Q: The target is glucose-inhibited division protein B from Actinomycetes.

Target sequence: MSGAKVADIGSGAGLPGIVVALARPELKVSLIEPLQRRVEFLYEVIEALKLENVEVIRAKAESVKGSYNFVLARAVAPLPRLIESTWHLIAPGGSLLAIKGESAAQEMARTNLKKFKSHQLHEINLDDLPTGRIIEAVKAG

Starting minibinder: MKLSEEVKRAIAAILFLYFAEIFESPPDAEVIVKKIAEYLGEDPEEAVELFEKLRSDPKVKKFLEKKAEFEAEEYLEAMQ

A: All structures here, and all effects on binding, are computed rather than measured.

Q: The first variant changes Ala10 to Met and Leu17 to Ala in the binder's helix 1. Ala10 grazes the target's Arg24, and Leu17 rests on its Val19. What happens?

A: Predicted affinity increases, and this becomes the parent sequence. Met10 reaches the target's Val20, Phe70, Leu72 and Leu97, while Ala17 still meets Val19. Filling that hydrophobic patch probably helps, though the swaps are not separated.

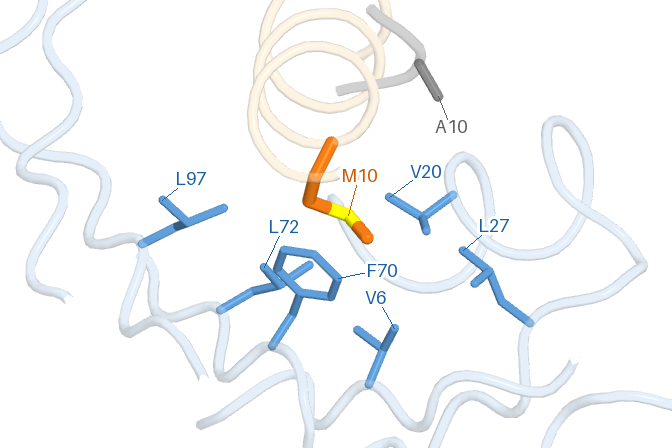
Ala10 to Met near the target's Val20, Phe70, Leu72 and Leu97, with the old side chain gray, the new one orange and target residues blue. Each close-up shows one of several predicted models, with close polar atoms joined by dashes; the text counts only contacts that most of the models share.

Q: What about Tyr39 to Arg in helix 2 with Phe63 to Met in helix 4? Tyr39 hydrogen-bonds to the target's His122 and lies against Ile124; Phe63 nestles among its Gly14, Leu15, Ile18, Val19 and Val45.

A: Predicted affinity decreases sharply, and the parent stays. No reliable pose emerges, so the new contacts are unknown. Losing either aromatic ring could be responsible.

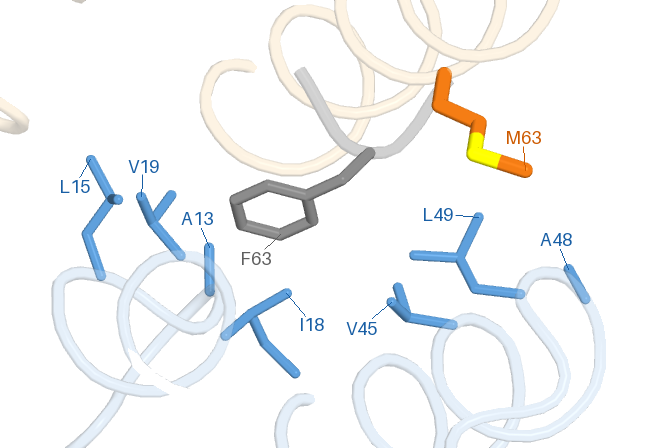
Phe63 to Met, overlaid on the parent's pose near the target's Leu15, Ile18, Val19 and Val45.

Q: And Ala13 to Leu in helix 1, where the alanine just brushes the target's Val20?

A: This is predicted to stabilize the complex and is carried forward. Leu13 sits against the target's Val20 and Ala23, likely covering nonpolar helix surface that alanine is too short to bury.

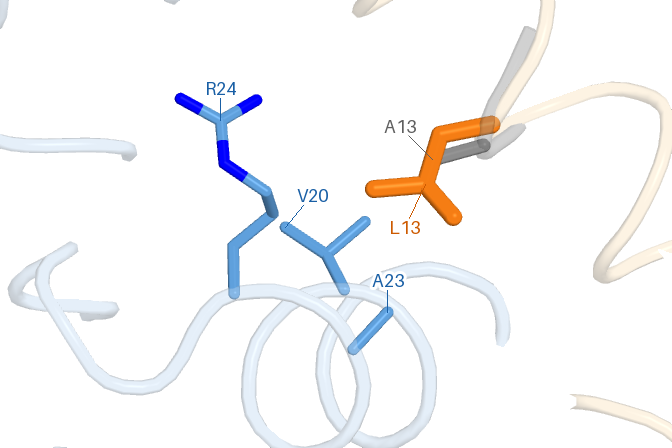
Ala13 to Leu beside the target's Val20, Ala23 and Arg24.

Q: The binder's Phe70, in helix 4, contacts the target's Ala13, Arg37, Arg38 and Phe41. How does Phe70 to Asn fare?

A: There is a large decrease in predicted affinity, so the parent keeps Phe. Asn70 retains only Phe41. A small amide presumably cannot replace a broad ring lying against both nonpolar residues and arginine side chains.

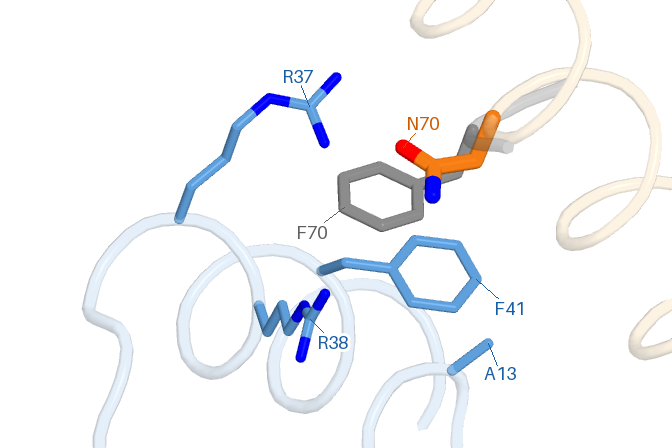
Phe70 to Asn by the target's Ala13, Arg37, Arg38 and Phe41.

Q: Take Leu15 to Asp in helix 1 with Phe63 to Leu. The binder's Leu15 touches the target's Ile134, and Phe63 occupies the pocket around its Ile18, Val19 and Val45.

A: The pair is predicted to destabilize the complex greatly and is dropped. The pose is too uncertain to read. A charge against isoleucine and an underfilled pocket are both plausible causes.

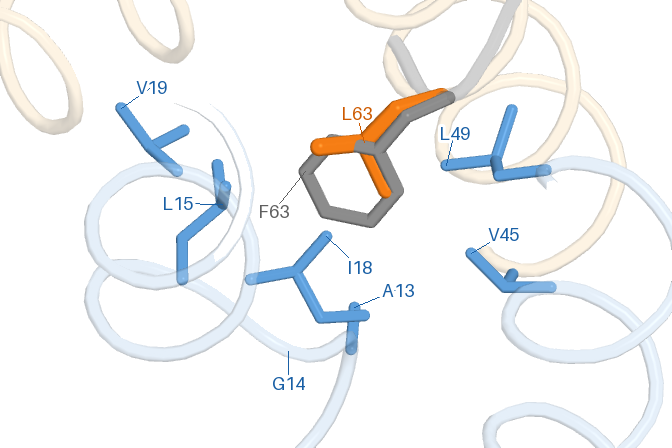
Phe63 to Leu amid the target's Leu15, Ile18, Val19 and Val45.

Q: What of Ile11 to Leu in helix 1 and Glu71 to Ile in helix 4? Ile11 leans on the target's Leu97, His122 and Ile134, and Glu71 on its Ala13.

A: Predicted affinity decreases steeply, and neither is kept. Both new residues have the same partners as before, so their contacts don't explain it. Elsewhere, the binder's Val7 and Tyr18 lose the target's Glu136 and Arg74, respectively, perhaps reflecting a shift of helix 1.

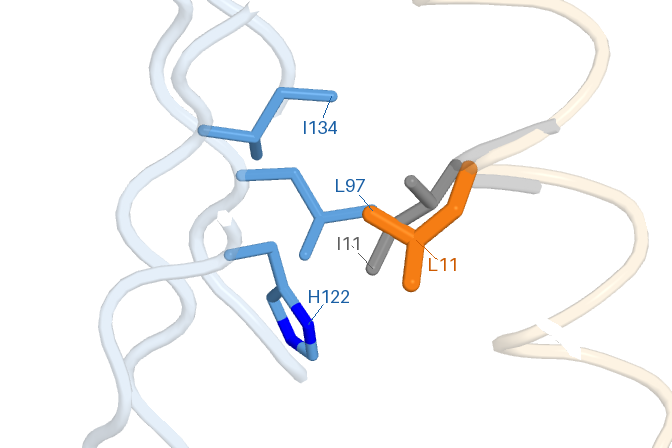
Ile11 to Leu against the target's Leu97, His122 and Ile134.

Q: Leu54 in helix 3 meets the target's Ala23. What does Leu54 to Ser do?

A: It is predicted to destabilize the complex, so Leu stays. Ser54 has no lasting hold on the target, suggesting that even this small hydrophobic contact matters, or that leucine supports the binder's fold.

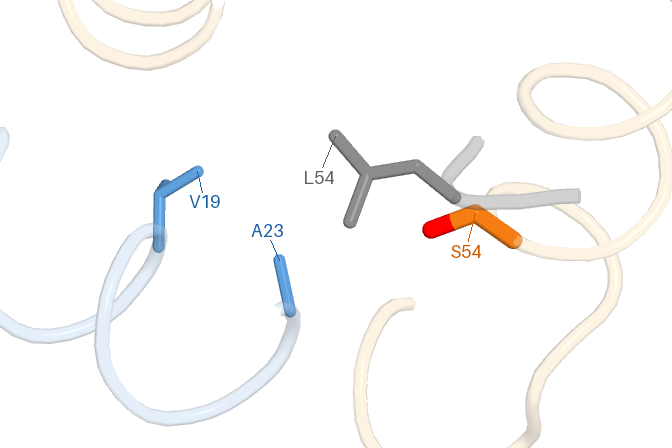
Leu54 to Ser near the target's Val19 and Ala23.

Q: Consider Ile14 to Tyr in helix 1 with Glu77 to Thr in helix 4. Ile14 sits among the target's Pro16, Leu72, Leu97 and Ile99; Glu77 forms a salt bridge with its Arg37.

A: Predicted affinity decreases, leaving the parent unchanged. Tyr14 keeps those neighbors, adds the target's Ile134 and hydrogen-bonds to the backbone of its Ala73 and Arg74, but Thr77 loses the salt bridge. That loss, or crowding by tyrosine, may outweigh the added contacts.

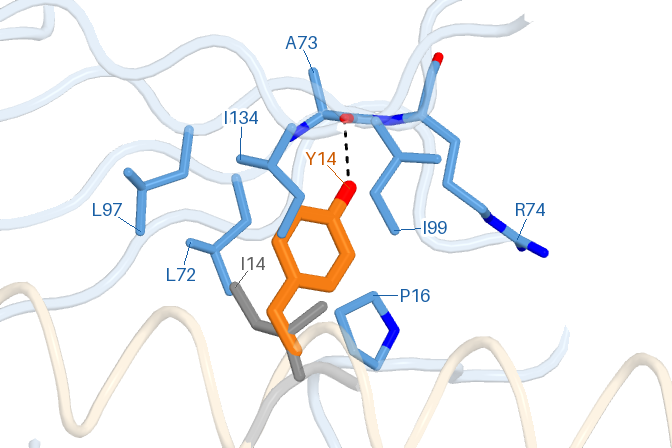
Ile14 to Tyr among the target's Pro16, Leu72, Ala73, Arg74, Leu97 and Ile99.

Q: And Ile14 to Leu with Phe63 to Trp, each starting from the hydrophobic site already described?

A: Together they are predicted to destabilize the complex and are set aside. Leu14 adds the target's Ile134. Trp63 stays in the pocket, reaches the target's Leu49 and hydrogen-bonds to its Ala13 backbone. The binder's Val60 loses the target's Leu22, however, so the larger ring may nudge helix 4 outward.

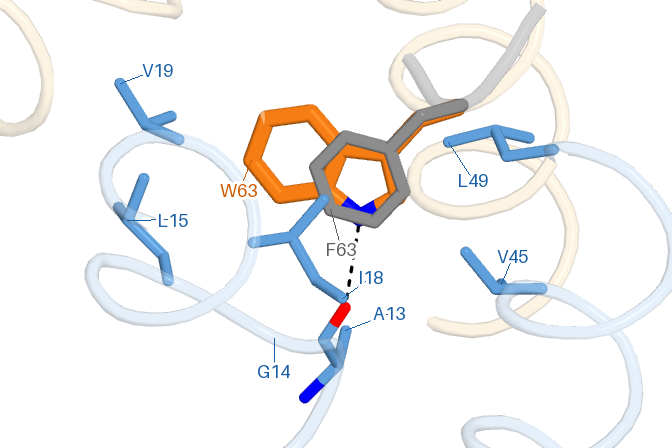
Phe63 to Trp with the target's Ala13, Ile18, Val19, Val45 and Leu49.

Q: Neither Arg9 in helix 1 nor Leu50 in helix 3 touches the target consistently. What follows from Arg9 to Glu and Leu50 to Phe?

A: An increase in predicted affinity makes this the parent sequence. Glu9 only skims the target's Met1, and Phe50 its Ala23, which explains little. Removing a positive charge from the vicinity of the target's Arg24 might help, as might better packing within the binder.

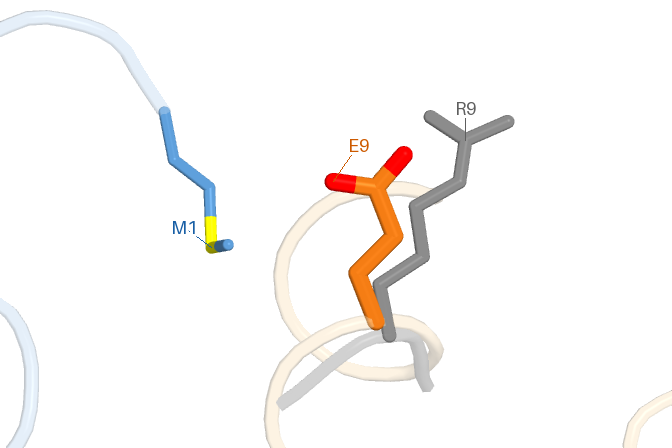
Arg9 to Glu near the target's Met1.

Q: How about Lys59 to Gln and Glu71 to Arg in helix 4? Lys59 lies on the target's Leu22 and Leu49, hydrogen-bonding to the latter's backbone, while Glu71 touches its Ala13.

A: Predicted affinity decreases, and the variant is dropped. Gln59 preserves lysine's contacts, but Arg71 comes close to the target's Arg38 and Arg74. Charge repulsion is the likelier cause.

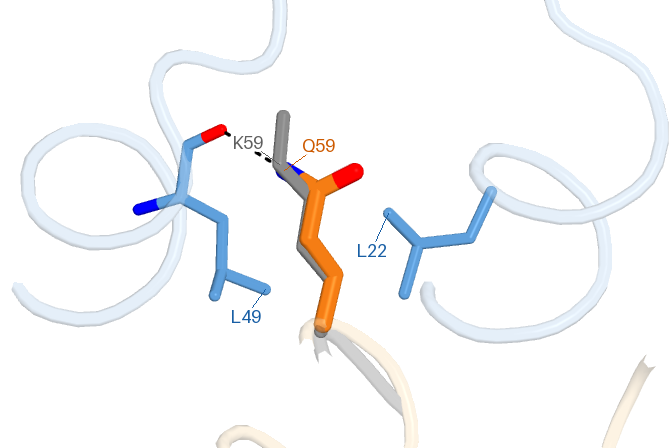
Lys59 to Gln beside the target's Leu22 and Leu49.

Q: Tyr18 in helix 1 rests on the target's Arg74, and Lys66 in helix 4 on its Phe41. What do Tyr18 to Glu and Lys66 to Met bring?

A: Predicted affinity is essentially unchanged, so the parent stands. Glu18 forms a salt bridge with Arg74, and Met66 spreads across the target's Phe41, Glu44, Val45 and Ala48. These gains may merely offset losses, including the binder's Leu13 parting from the target's Ala23.

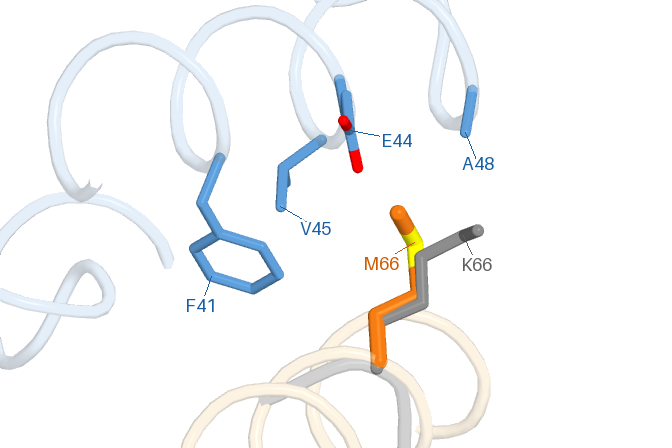
Lys66 to Met along the target's Phe41, Glu44, Val45 and Ala48.

Q: What about Leu13 to Lys with Leu54 to Ala? In this parent, Leu13 covers the target's Val20 and Ala23, and Leu54 touches its Val19.

A: They are predicted to destabilize the complex severely and are not kept. Lys13 gives up Val20 and lies by the target's positively charged Arg24, while Ala54 falls out of contact. Both probably cost hydrophobic burial, consistent with the earlier single swaps at these positions.

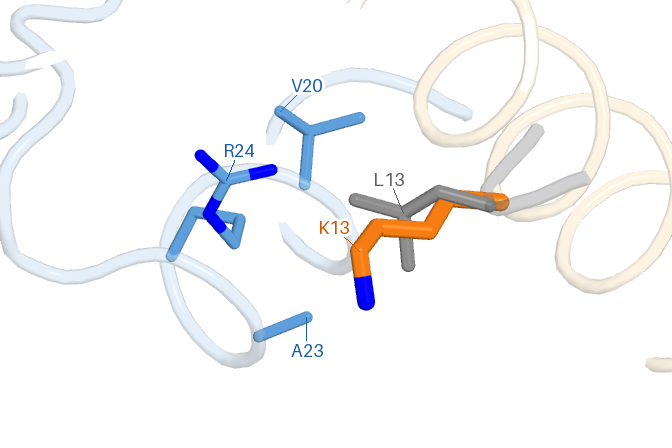
Leu13 to Lys near the target's Val20, Ala23 and Arg24.

Q: And Phe63 to Ser with Glu77 to Tyr, replacing the ring by the target's Ile18, Val19 and Val45 and the acid paired with its Arg37?

A: Predicted affinity decreases heavily, so the parent remains. The complex cannot be modelled with confidence. Serine would presumably leave the pocket largely empty, and tyrosine cannot supply the salt bridge.

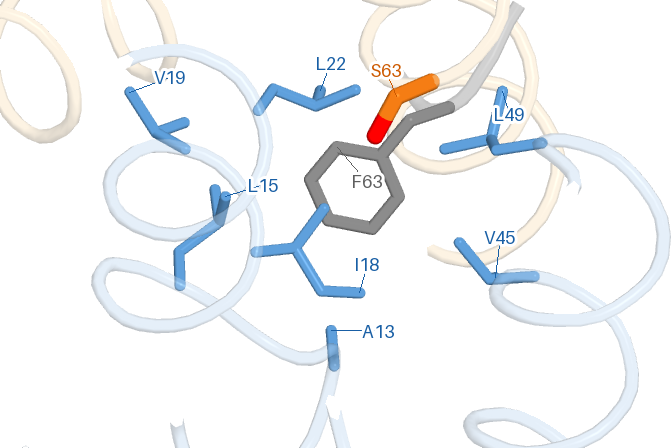
Phe63 to Ser among the target's Leu15, Ile18, Val19 and Val45.

Q: Suppose the swaps are Phe70 to Leu and Glu77 to Asp. Both original residues engage the target's Arg37, and the ring also meets its Ala13, Arg38 and Phe41.

A: The complex is predicted to be destabilized, and both are discarded. Leu70 holds Ala13 and Phe41 but neither arginine, and Asp77 hardly reaches Arg37. Each side chain seems too short, although its class is conserved.

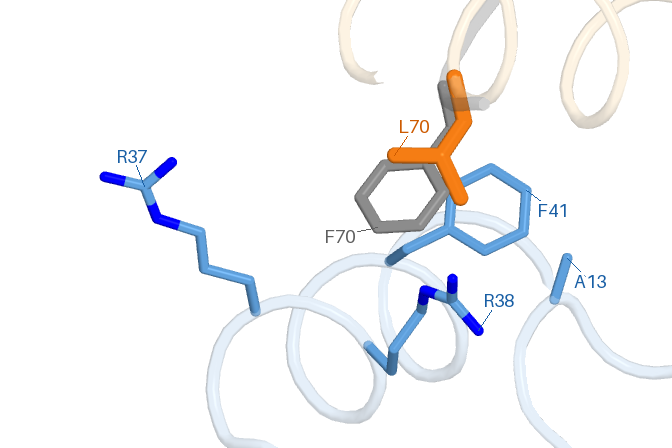
Phe70 to Leu facing the target's Ala13, Arg37, Arg38 and Phe41.

Q: What of Ile11 to His, from its seat on the target's Leu97, His122 and Ile134, plus Phe70 to Met, from that same site by the arginines?

A: A large decrease in predicted affinity leaves the parent in place. His11 keeps its neighbors and adds the target's Glu136, while Met70 loses Arg37 alone. A polar ring on a mostly hydrophobic patch and the missing phenyl ring may both contribute.

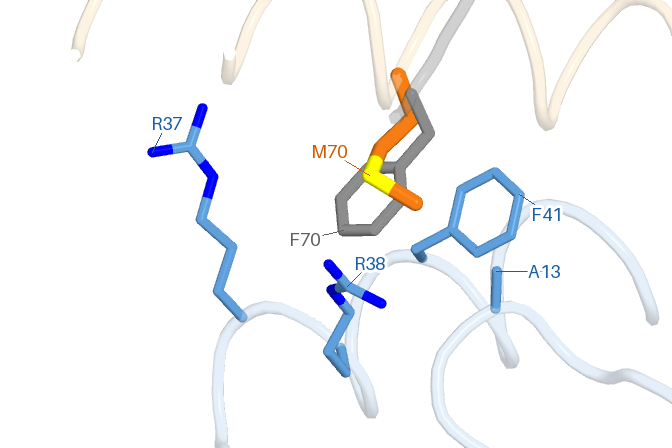
Phe70 to Met next to the target's Ala13, Arg37, Arg38 and Phe41.

Q: The binder's terminal Met1 grazes the target's Gln120, and Glu74 in helix 4 forms a salt bridge with its Arg38. How do Met1 to Phe and Glu74 to Gln compare?

A: Predicted affinity holds about level, and the parent is retained. Phe1 makes no persistent contact, and Gln74 hydrogen-bonds to the target's Arg37 instead. That bond may compensate for the salt bridge.

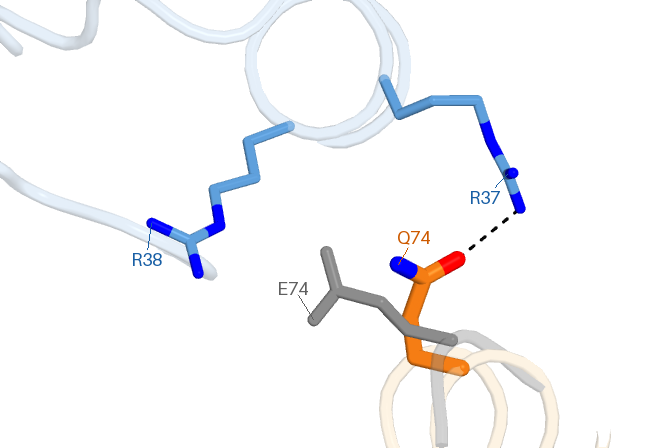
Glu74 to Gln near the target's Arg37 and Arg38.

Q: And Met1 to Gln with Phe63 to Leu, altering that light touch on the target's Gln120 and the ring against its Ala13, Gly14, Ile18, Val19 and Val45?

A: This is predicted to destabilize the complex strongly and is not adopted. Gln1 still brushes Gln120, but Leu63 meets only the target's Leu15 and Ile18. With so little changing at the terminus, poor pocket filling is the probable cause.

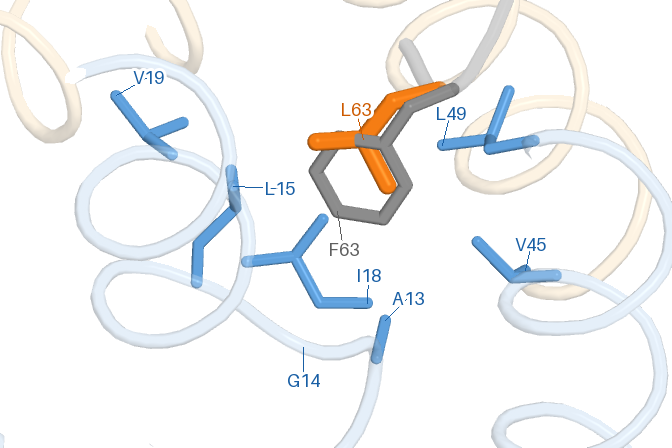
Phe63 to Leu surrounded by the target's Ala13, Leu15, Ile18, Val19 and Val45.

Q: What about Ala20 to Leu in helix 1 and Ile32 to Leu in helix 2? Ala20 has no regular target partner, while Ile32 touches the target's Leu126 and Leu129.

A: Predicted affinity increases, and both are carried forward. Leu20 reaches the target's Val19, and Leu32 keeps both loop leucines while adding Asp127. Either could help by extending the buried surface.

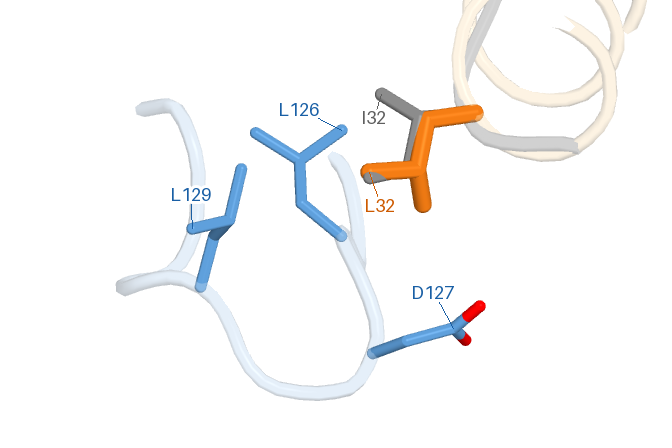
Ile32 to Leu against the target's Leu126, Asp127 and Leu129.

Q: Which design is best overall?

A: That last variant, with a confidently modelled interface and a large increase in predicted affinity over the start. It carries Glu9, Met10, Leu13, Ala17, Leu20, Leu32 and Phe50.

Final sequence: MKLSEEVKEMIALILFAYFLEIFESPPDAEVLVKKIAEYLGEDPEEAVEFFEKLRSDPKVKKFLEKKAEFEAEEYLEAMQ

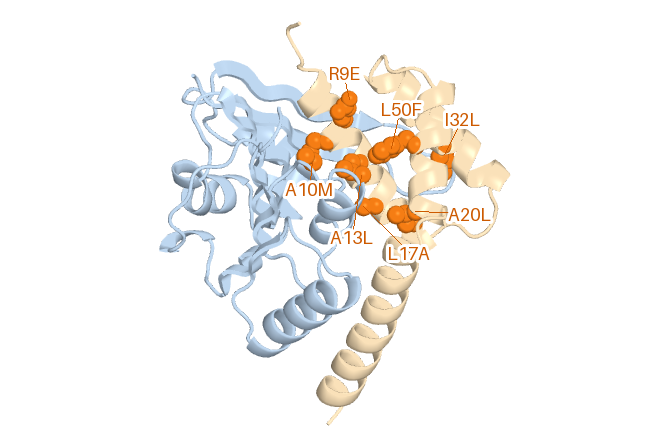
The final complex, with the target pale blue, the binder pale orange and side chains that differ from the start as orange spheres.

Q: What does this target want from a binder?

A: The predictions favor a hydrophobic face on helix 1: Met10, Ile11 and Ile14 against the target's strands around Leu72, Leu97 and Ile134, and Leu13 and Leu20 along its Val19 to Ala23 helix. The binder's Leu54 adds to that cover, while its Leu32 and Tyr39 hold the target's stretch from His122 to Leu129.

On helix 4, they favor phenylalanine at 63, in the pocket by the target's Ile18, Val19 and Val45, and at 70, against its Phe41, Arg37 and Arg38. Glutamate appears to suit binder position 77, where it reaches Arg37, while 18, 66 and 74 seem more tolerant.

They disfavor replacing either phenylalanine, shrinking Leu54, putting polar groups on the hydrophobic face, and bringing positive charge near the target's arginines. Only the preferences for Leu13, Leu54 and Phe70 rest on single swaps; the others are inferred from paired swaps and modelled contacts.